A phenylalanine set in a loop beside a sheet of strands marked the site on the target, a T9SS type A sorting domain-containing protein from Arachidicoccus ginsenosidivorans. The binder was a helical miniprotein of 94 residues. All structures were predicted, and every effect on binding was judged from the computed quality of the interface, not measured.

Target sequence: MLQSLKAYPNPTQGIFSIHINGVTSPKGQLLIVDFSGRILIQKEITNTDTKINLSGLAAGKYILNYRDGDHYANLKIIKK

Starting binder: SKKERKKRLKKIEKAQSKFRKEFKEFLKSGRDKKKGKEAIKKLKKLIKENGIDFGGFDENYFKKMENASPDKLFVFFSIIDAIFEFEIEEVEEQ

Folding the sequences together gives this model.
């Protein structure tokens, strides 16, 4: 089953939401990773809509990586 | 130049396509550890041949991944795919 991932607002001031479409009961792992490869946040995702808080992170670009089984999706998240 | 940017994009896109093929084979095999090692070997070659800078994913990091668990390799490969995508975006924005 193909899942799609959206994140908003992007850019964000620190708090944003993700929406997973194509599945009603997701069970996956979300990572926020910087471009040096460091994992900054790891969270299990069990709802189609989840709020993510980056307020403790520096302004910049981050990788949002989501995995559920062998499915994965990535987004570039910009924090102001 | 516009011509050099297009040439660079095509090179990166081709490298990503070759990596994605190896990543897909790793997944189809049920995350076989030998397939994971082969994918890492191919990835290192692609990076070297195409002059791709992956920042904090240096040679020592790749050495560690050669013996990583299948789950850790999947995480690593999925993030590598993101770095290819974002490199393409960076070149397009030049």
């Amino acid at each position: 089953m193909l899942q799609s991932l959206k994140a908003y607002p992007n850019p964000t001031q620190g708090i944003f939401s993700i929406h997973i479409n194509g599945v009603t009961s997701p069970k996956g792992q979300l990572l926020i990773v910087d471009f040096s490869g460091r994992i900054l946040i790891q969270k299990e995702i069990t709802n189609t809509d989840t709020k993510i808080n980056l307020s403790g992170l520096a302004a910049g670009k981050y990788i949002l990586n989501y995995r559920d089984g062998d499915h994965y999706a990535n987004l570039k998240i910009i924090k102001k | 130049s516009k011509k050099e940017r297009k040439k660079r994009l095509k090179k990166i896109e081709k490298a990503q396509s070759k990596f994605r093929k190896e990543f897909k084979e790793f997944l189809k095999s049920g995350r076989d550890k030998k397939k994971g090692k082969e994918a890492i070997k191919k990835l290192k070659k692609l990076i070297k041949e195409n002059g791709i800078d992956f920042g904090g994913f240096d040679e020592n990091y790749f050495k560690k991944m050669e013996n990583a668990s299948p789950d850790k390799l999947f995480v690593f490969f999925s993030i590598i795919d993101a770095i290819f995508e974002f490199e393409i975006e960076e070149v397009e924005e030049q």

At the start, the binder's fourth helix lay across the target's strands, from Arg67 and Tyr72 to Ile63, Lys76 and the loop's Phe35. Its first helix and the following loop met the target's Tyr72, Gly69 and Asp70. Each design was compared with its parent, the best design up to that point.

Ile83Leu with Glu85Lys made the modelled interaction stronger. Ile83 had only grazed the target's Ile63, whereas leucine, branching farther from the backbone, rested against Phe35. The binder's Gly56 also gained a backbone hydrogen bond to Phe35. Lys85 merely brushed the target's Asn74, so better engagement of the loop was the likelier cause, although neither replacement was tested alone. This design became the parent.

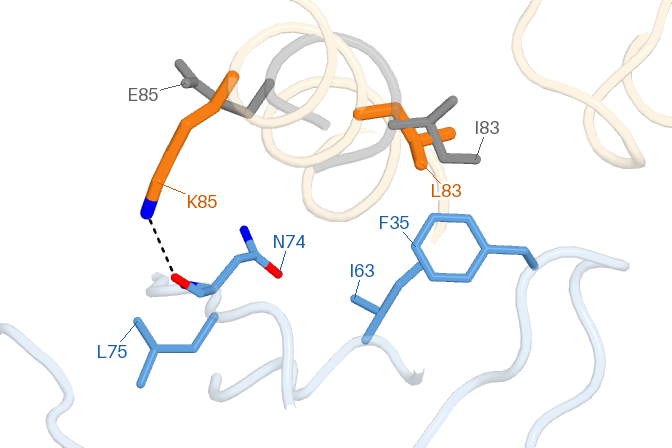
Ile83Leu and Glu85Lys near the target's Phe35, Ile63 and Asn74, with old side chains gray, new ones orange and target residues blue. In every panel, a dashed line is a polar contact in that particular model; the text goes by what most predictions agree on, which may be fewer bonds.

Leu27Lys, Phe74Lys and Phe86Tyr lowered predicted affinity sharply. Tyr86 added hydrogen bonds to the target's backbone, but Lys27 lost leucine's contact with Asp70. Lys74 paired with Asp70 at the price of leaving Tyr72 and placing a positive charge beside the target's Arg67. The binder's Arg31 also lost its hold on Gly69 and Asp70, suggesting that this end had loosened.

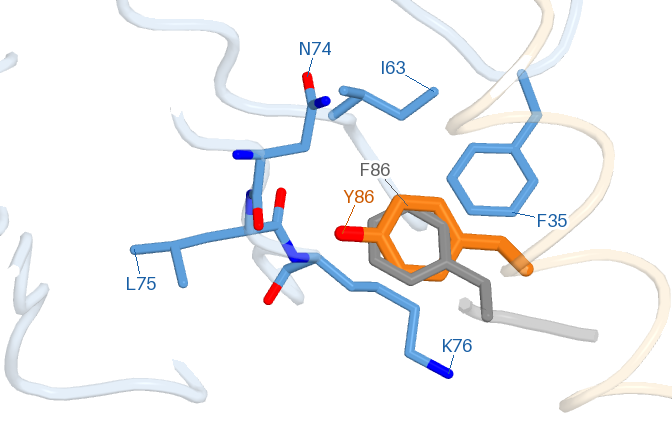
Phe86Tyr beside the target's Phe35, Ile63, Asn74, Leu75 and Lys76.

The design carrying Phe23Asp and Phe86Trp was far inferior by the score. Tryptophan kept all of Phe86's partners, but the short, charged Asp23 could not replace a ring lying against the target's Tyr72. The binder's Asp81 lost Tyr72 as well, pointing to disruption around that tyrosine.

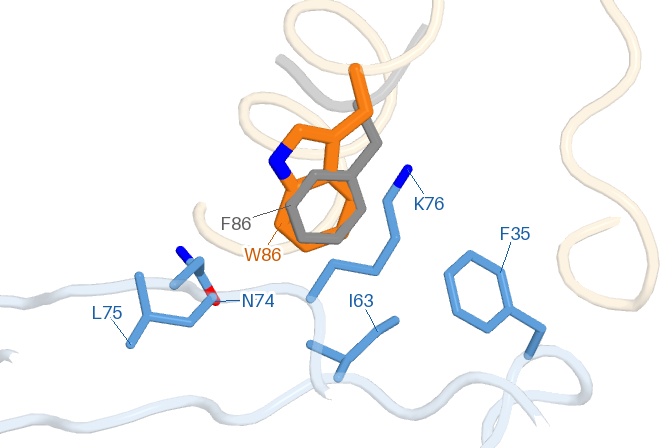
Phe86Trp with the target's Phe35, Ile63, Asn74, Leu75 and Lys76.

Phe23Gln, Asp81Thr and Phe86Leu were together expected to hurt badly. The complex could not be placed reliably, leaving the new contacts unknown. Two of the replaced residues had touched the target's Tyr72, and the third had spanned Phe35 to Lys76, so both ends of the interface were altered at once.

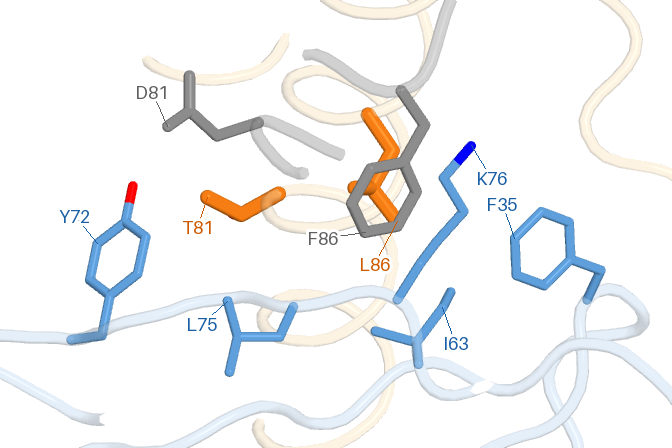
Phe86Leu and Asp81Thr, with the target's Phe35, Ile63, Tyr72 and Lys76.

With Phe57Tyr, Ile79Leu, Ala82Leu and Glu90Gln, the modelled interaction became much weaker. No dependable arrangement emerged. Ala82 had sat against the target's Asn74, where leucine may have lacked room, and neutral glutamine could not reproduce Glu90's salt bridge to the target's Lys61.

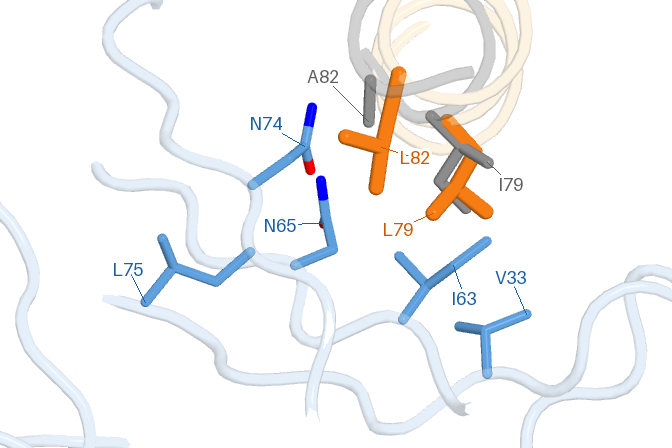
Ile79Leu and Ala82Leu near the target's Val33, Ile63, Asn65 and Asn74.

Predicted affinity was also much lower for Phe57Tyr with Ile79Ala. In the binder's loop, Phe57 had nestled against the target's Phe35, Gly37 and Ile63, but tyrosine only skimmed Phe35 and Ser36. Ala79 touched Val33 instead of Asn65. New contacts with the target's Arg38 and Ile39 suggested a shifted binder, and evidently did not make up for the lost nonpolar packing.

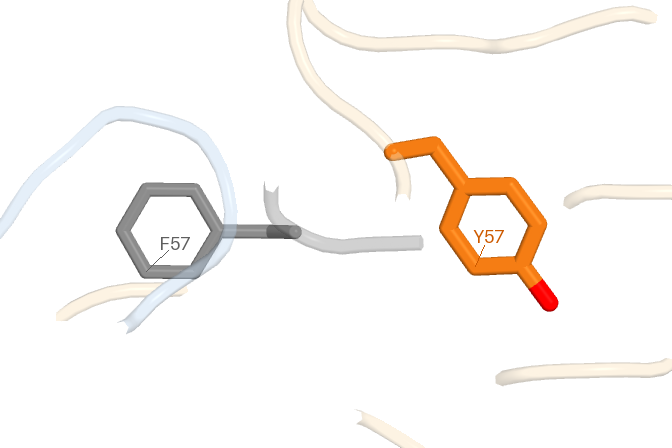
Phe57Tyr, with the old binder laid onto the new pose and no target residue near enough to draw.

Phe57Tyr, Tyr61Gln, Asp81Tyr and Glu90Asp gave a design inferior by the score. Tyr57 retained only the target's Gly37, while Gln61 gave up tyrosine's hydrogen bond and packing there. Tyr81 lay against Tyr72 without aspartate's hydrogen bond, and Asp90 paired with Lys76 instead of Lys61. The binder's Gly56 lost its bond to Phe35, consistent with a looser grip on the loop.

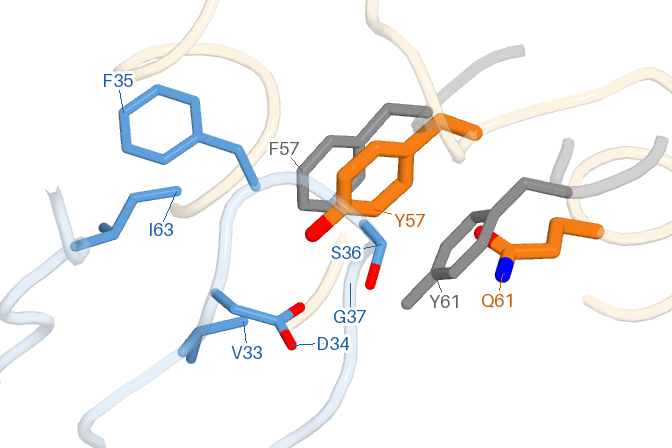
Phe57Tyr and Tyr61Gln by the target's Asp34, Phe35, Ser36 and Gly37.

Phe57Tyr, Phe74Trp, Ser78Thr and Asp81Leu left predicted affinity about the same, and the parent was retained. Thr78 preserved serine's hydrogen bonds to the target's Asn65 and Asn74. Trp74 kept Arg67 and Asp70 but left Tyr72, Leu81 touched Tyr72 without a hydrogen bond, and Tyr57 hardly reached Phe35. Gains at the target's Arg38 and Ile63 may have offset these losses. Tyr57 could therefore be tolerated in some company.

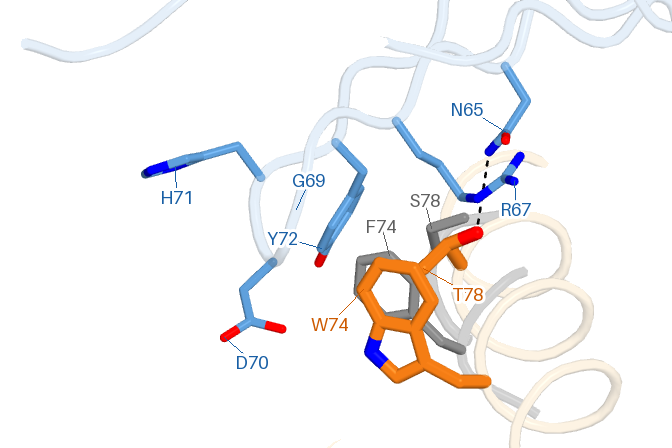
Phe74Trp and Ser78Thr beside the target's Asn65, Arg67, Asp70 and Tyr72.

Leu27Ile, Val75Met and Phe86Val raised predicted affinity. Ile27 kept the contact with the target's Asp70. Val75 had touched only Arg67, but the longer, flexible methionine also reached the target's Leu31 and Ile39, as Ile79 now did. Val86 kept Phe35 and Ile63 while releasing Leu75 and Lys76, and Gly56's backbone bond moved to Ser36. Fuller cover of the Leu31–Ile39 patch plausibly outweighed the losses, which included Glu90's salt bridge. All three replacements passed into the new parent.

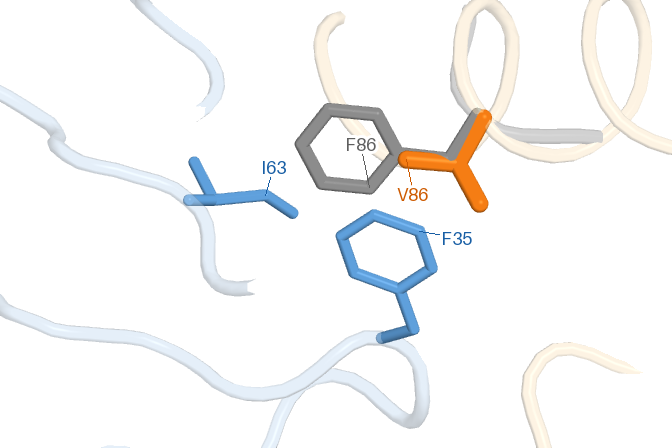
Phe86Val near the target's Phe35 and Ile63, with the old binder laid onto the new pose.

The combination of Phe57Tyr, Phe74Leu and Leu83Lys greatly weakened the modelled interaction. Its pose was too uncertain to interpret. Leu83 had covered the target's Phe35, Ser36 and Gly37, where a charge would have found no obvious partner, and position 74 lost the ring that had met Arg67, Asp70 and Tyr72.

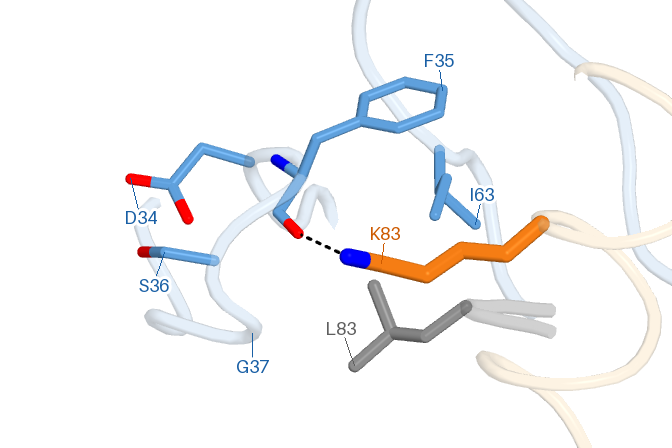
Leu83Lys by the target's Phe35, Ser36, Gly37 and Ile63.

Phe54Arg, Phe57Asn, Ala82Lys and Leu83Phe were expected to do substantial harm. Again the binder found no trustworthy position. Two rings near the target's Gly37 had become polar, and larger residues replaced those against Ile63, Asn74 and Phe35. Lost packing and crowding were both possible causes.

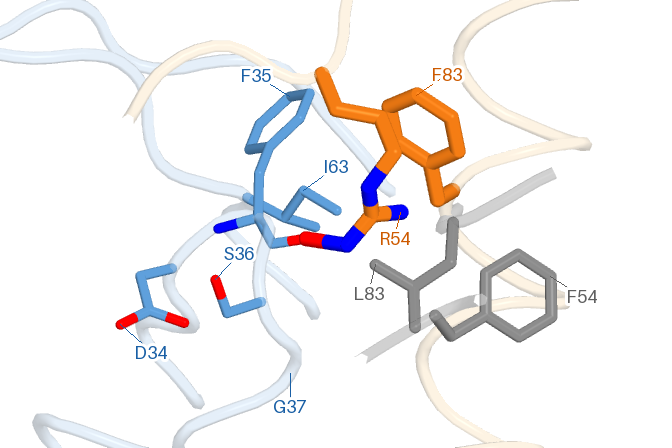
Leu83Phe and Phe54Arg near the target's Phe35, Ser36 and Gly37.

After Arg31Leu, Met75Pro and Glu93Gln, predicted affinity fell steeply. The new contacts could not be established. Leucine could supply neither arginine's salt bridge to the target's Asp70 nor its hydrogen bond to the Gly69 backbone. Proline lacked methionine's reach toward the target's Leu31 and Ile39 and may have distorted the helix. Glu93 had scarcely touched the target.

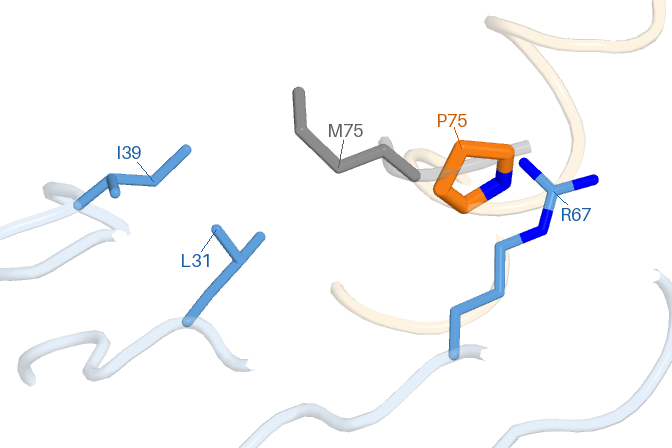
Met75Pro with the target's Leu31, Ile39 and Arg67.

Arg31Lys with Gly55Asp made essentially no difference to the modelled interaction, and neither was kept. Lysine reproduced both of arginine's bonds, to the target's Gly69 and Asp70, suggesting that either long, positive side chain could serve. Asp55, like glycine, only grazed the target's Ser36.

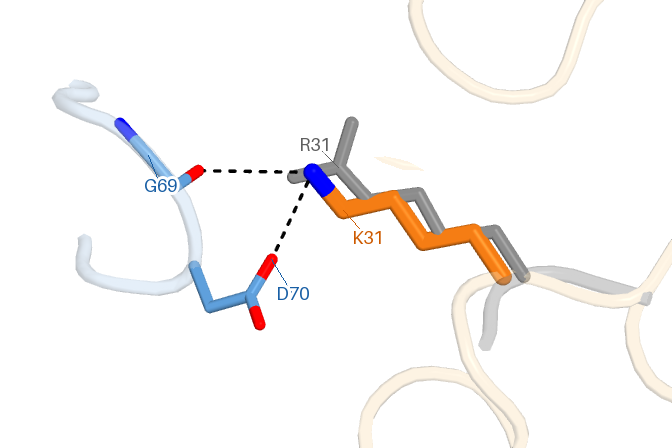
Arg31Lys beside the target's Gly69 and Asp70.

Ile27Leu, Phe74His, Leu83Phe and Glu89Ala proved far inferior by the score. Leu27 still met the target's Asp70, and Phe83 still met Phe35. His74 formed hydrogen bonds with Arg67 and Asp70 but left Tyr72, while Ala89 gave up the salt bridge to Lys76. Ile79 also withdrew from the target's Leu31 and Ile39. The added polar bonds apparently could not compensate.

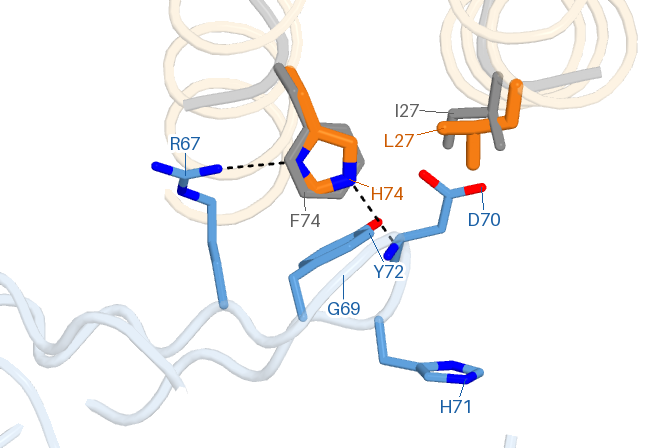
Phe74His and Ile27Leu near the target's Arg67, Asp70 and Tyr72.

For Ile79Val with Glu93Tyr, the modelled interaction was weaker. Valine, one carbon shorter, kept the target's Val33 and touched Asn65 but no longer reached Leu31 or Ile39. Tyr93 made no lasting contact where glutamate had made little, so the thinner packing at position 79 seemed the more probable cause.

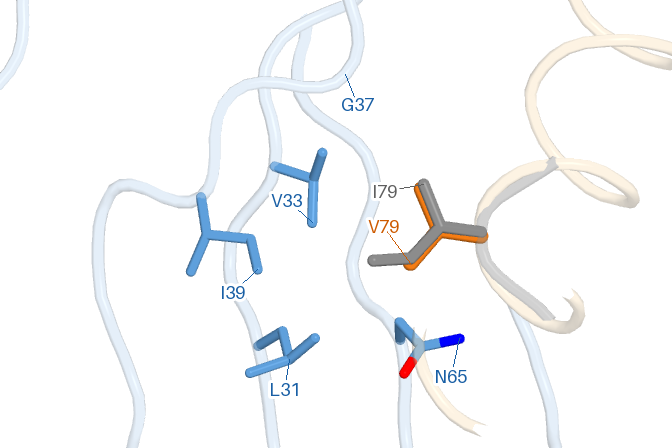
Ile79Val among the target's Leu31, Val33, Ile39 and Asn65.

Ser17Lys, Phe23Ile, Gly56Val and Ala82Gly were together expected to help. Position 17 stayed clear of the target, and Ile23 maintained nonpolar contact with Tyr72. Val56 kept the backbone bond to the target's Ser36 and added side-chain packing on Ser36 and Gly37. Gly82 barely reached Ile63 and Asn74, perhaps letting the helix settle closer, since Ser78 gained a backbone hydrogen bond with Asn65, Leu83 met Ile63 and Lys85 rested on Asn74. The credit could not be divided, and all four were retained.

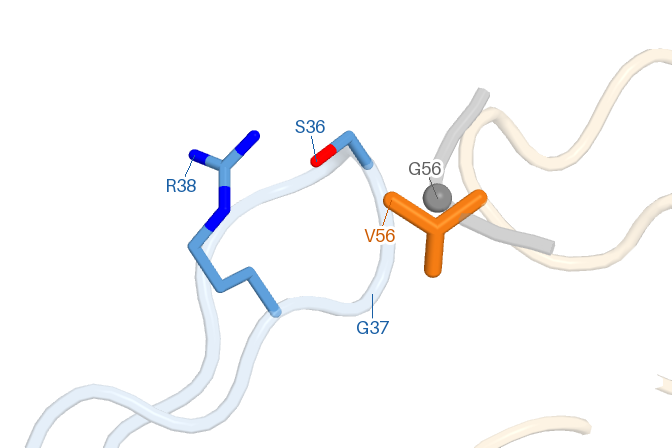
Gly56Val beside the target's Ser36, Gly37 and Arg38.

That design was the best overall, with a confidently modelled interface and a predicted affinity far above that of the start.

Final binder: SKKERKKRLKKIEKAQKKFRKEIKEFIKSGRDKKKGKEAIKKLKKLIKENGIDFGVFDENYFKKMENASPDKLFMFFSIIDGLFKVEIEEVEEQ

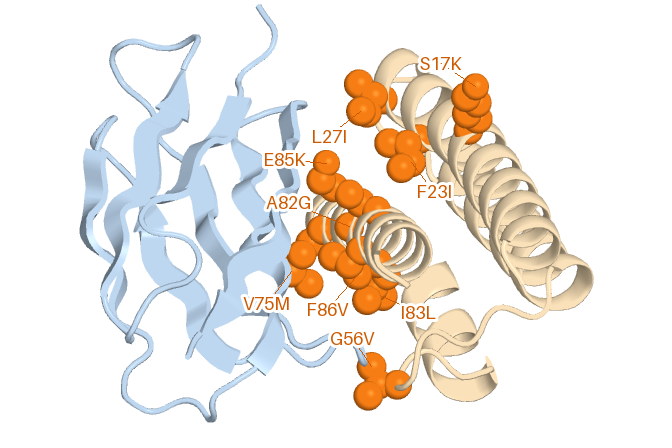
The final complex, with the target pale blue, the binder pale orange and side chains differing from the start as orange spheres.

The predictions favored a binder that covered two nonpolar patches with aliphatic side chains: Met75 and Ile79 over the target's Leu31, Val33 and Ile39, and Leu83 and Val86 over its Phe35 and Ile63. Beside these, Val56 and Phe57 held the target's loop, and a very small residue suited position 82. The target's Tyr72 was best served by a nonpolar residue at binder position 23, a large aromatic at 74 and Asp81, although that aspartate's hydrogen bond could be spared. The favored polar contacts were a small hydroxyl side chain at 78 for the target's Asn65, arginine or lysine at 31 for its Gly69 and Asp70, and glutamates near the helix end for its Lys61 and Lys76.

The predictions disfavored designs with polar residues at binder positions 23 or 74, a shortened side chain at 79, bulk at 82, lysine or phenylalanine at 83, or proline at 75. Because replacements always came in groups, these preferences remained inferences, but extra hydrogen bonds repeatedly failed to rescue designs that had given up nonpolar packing.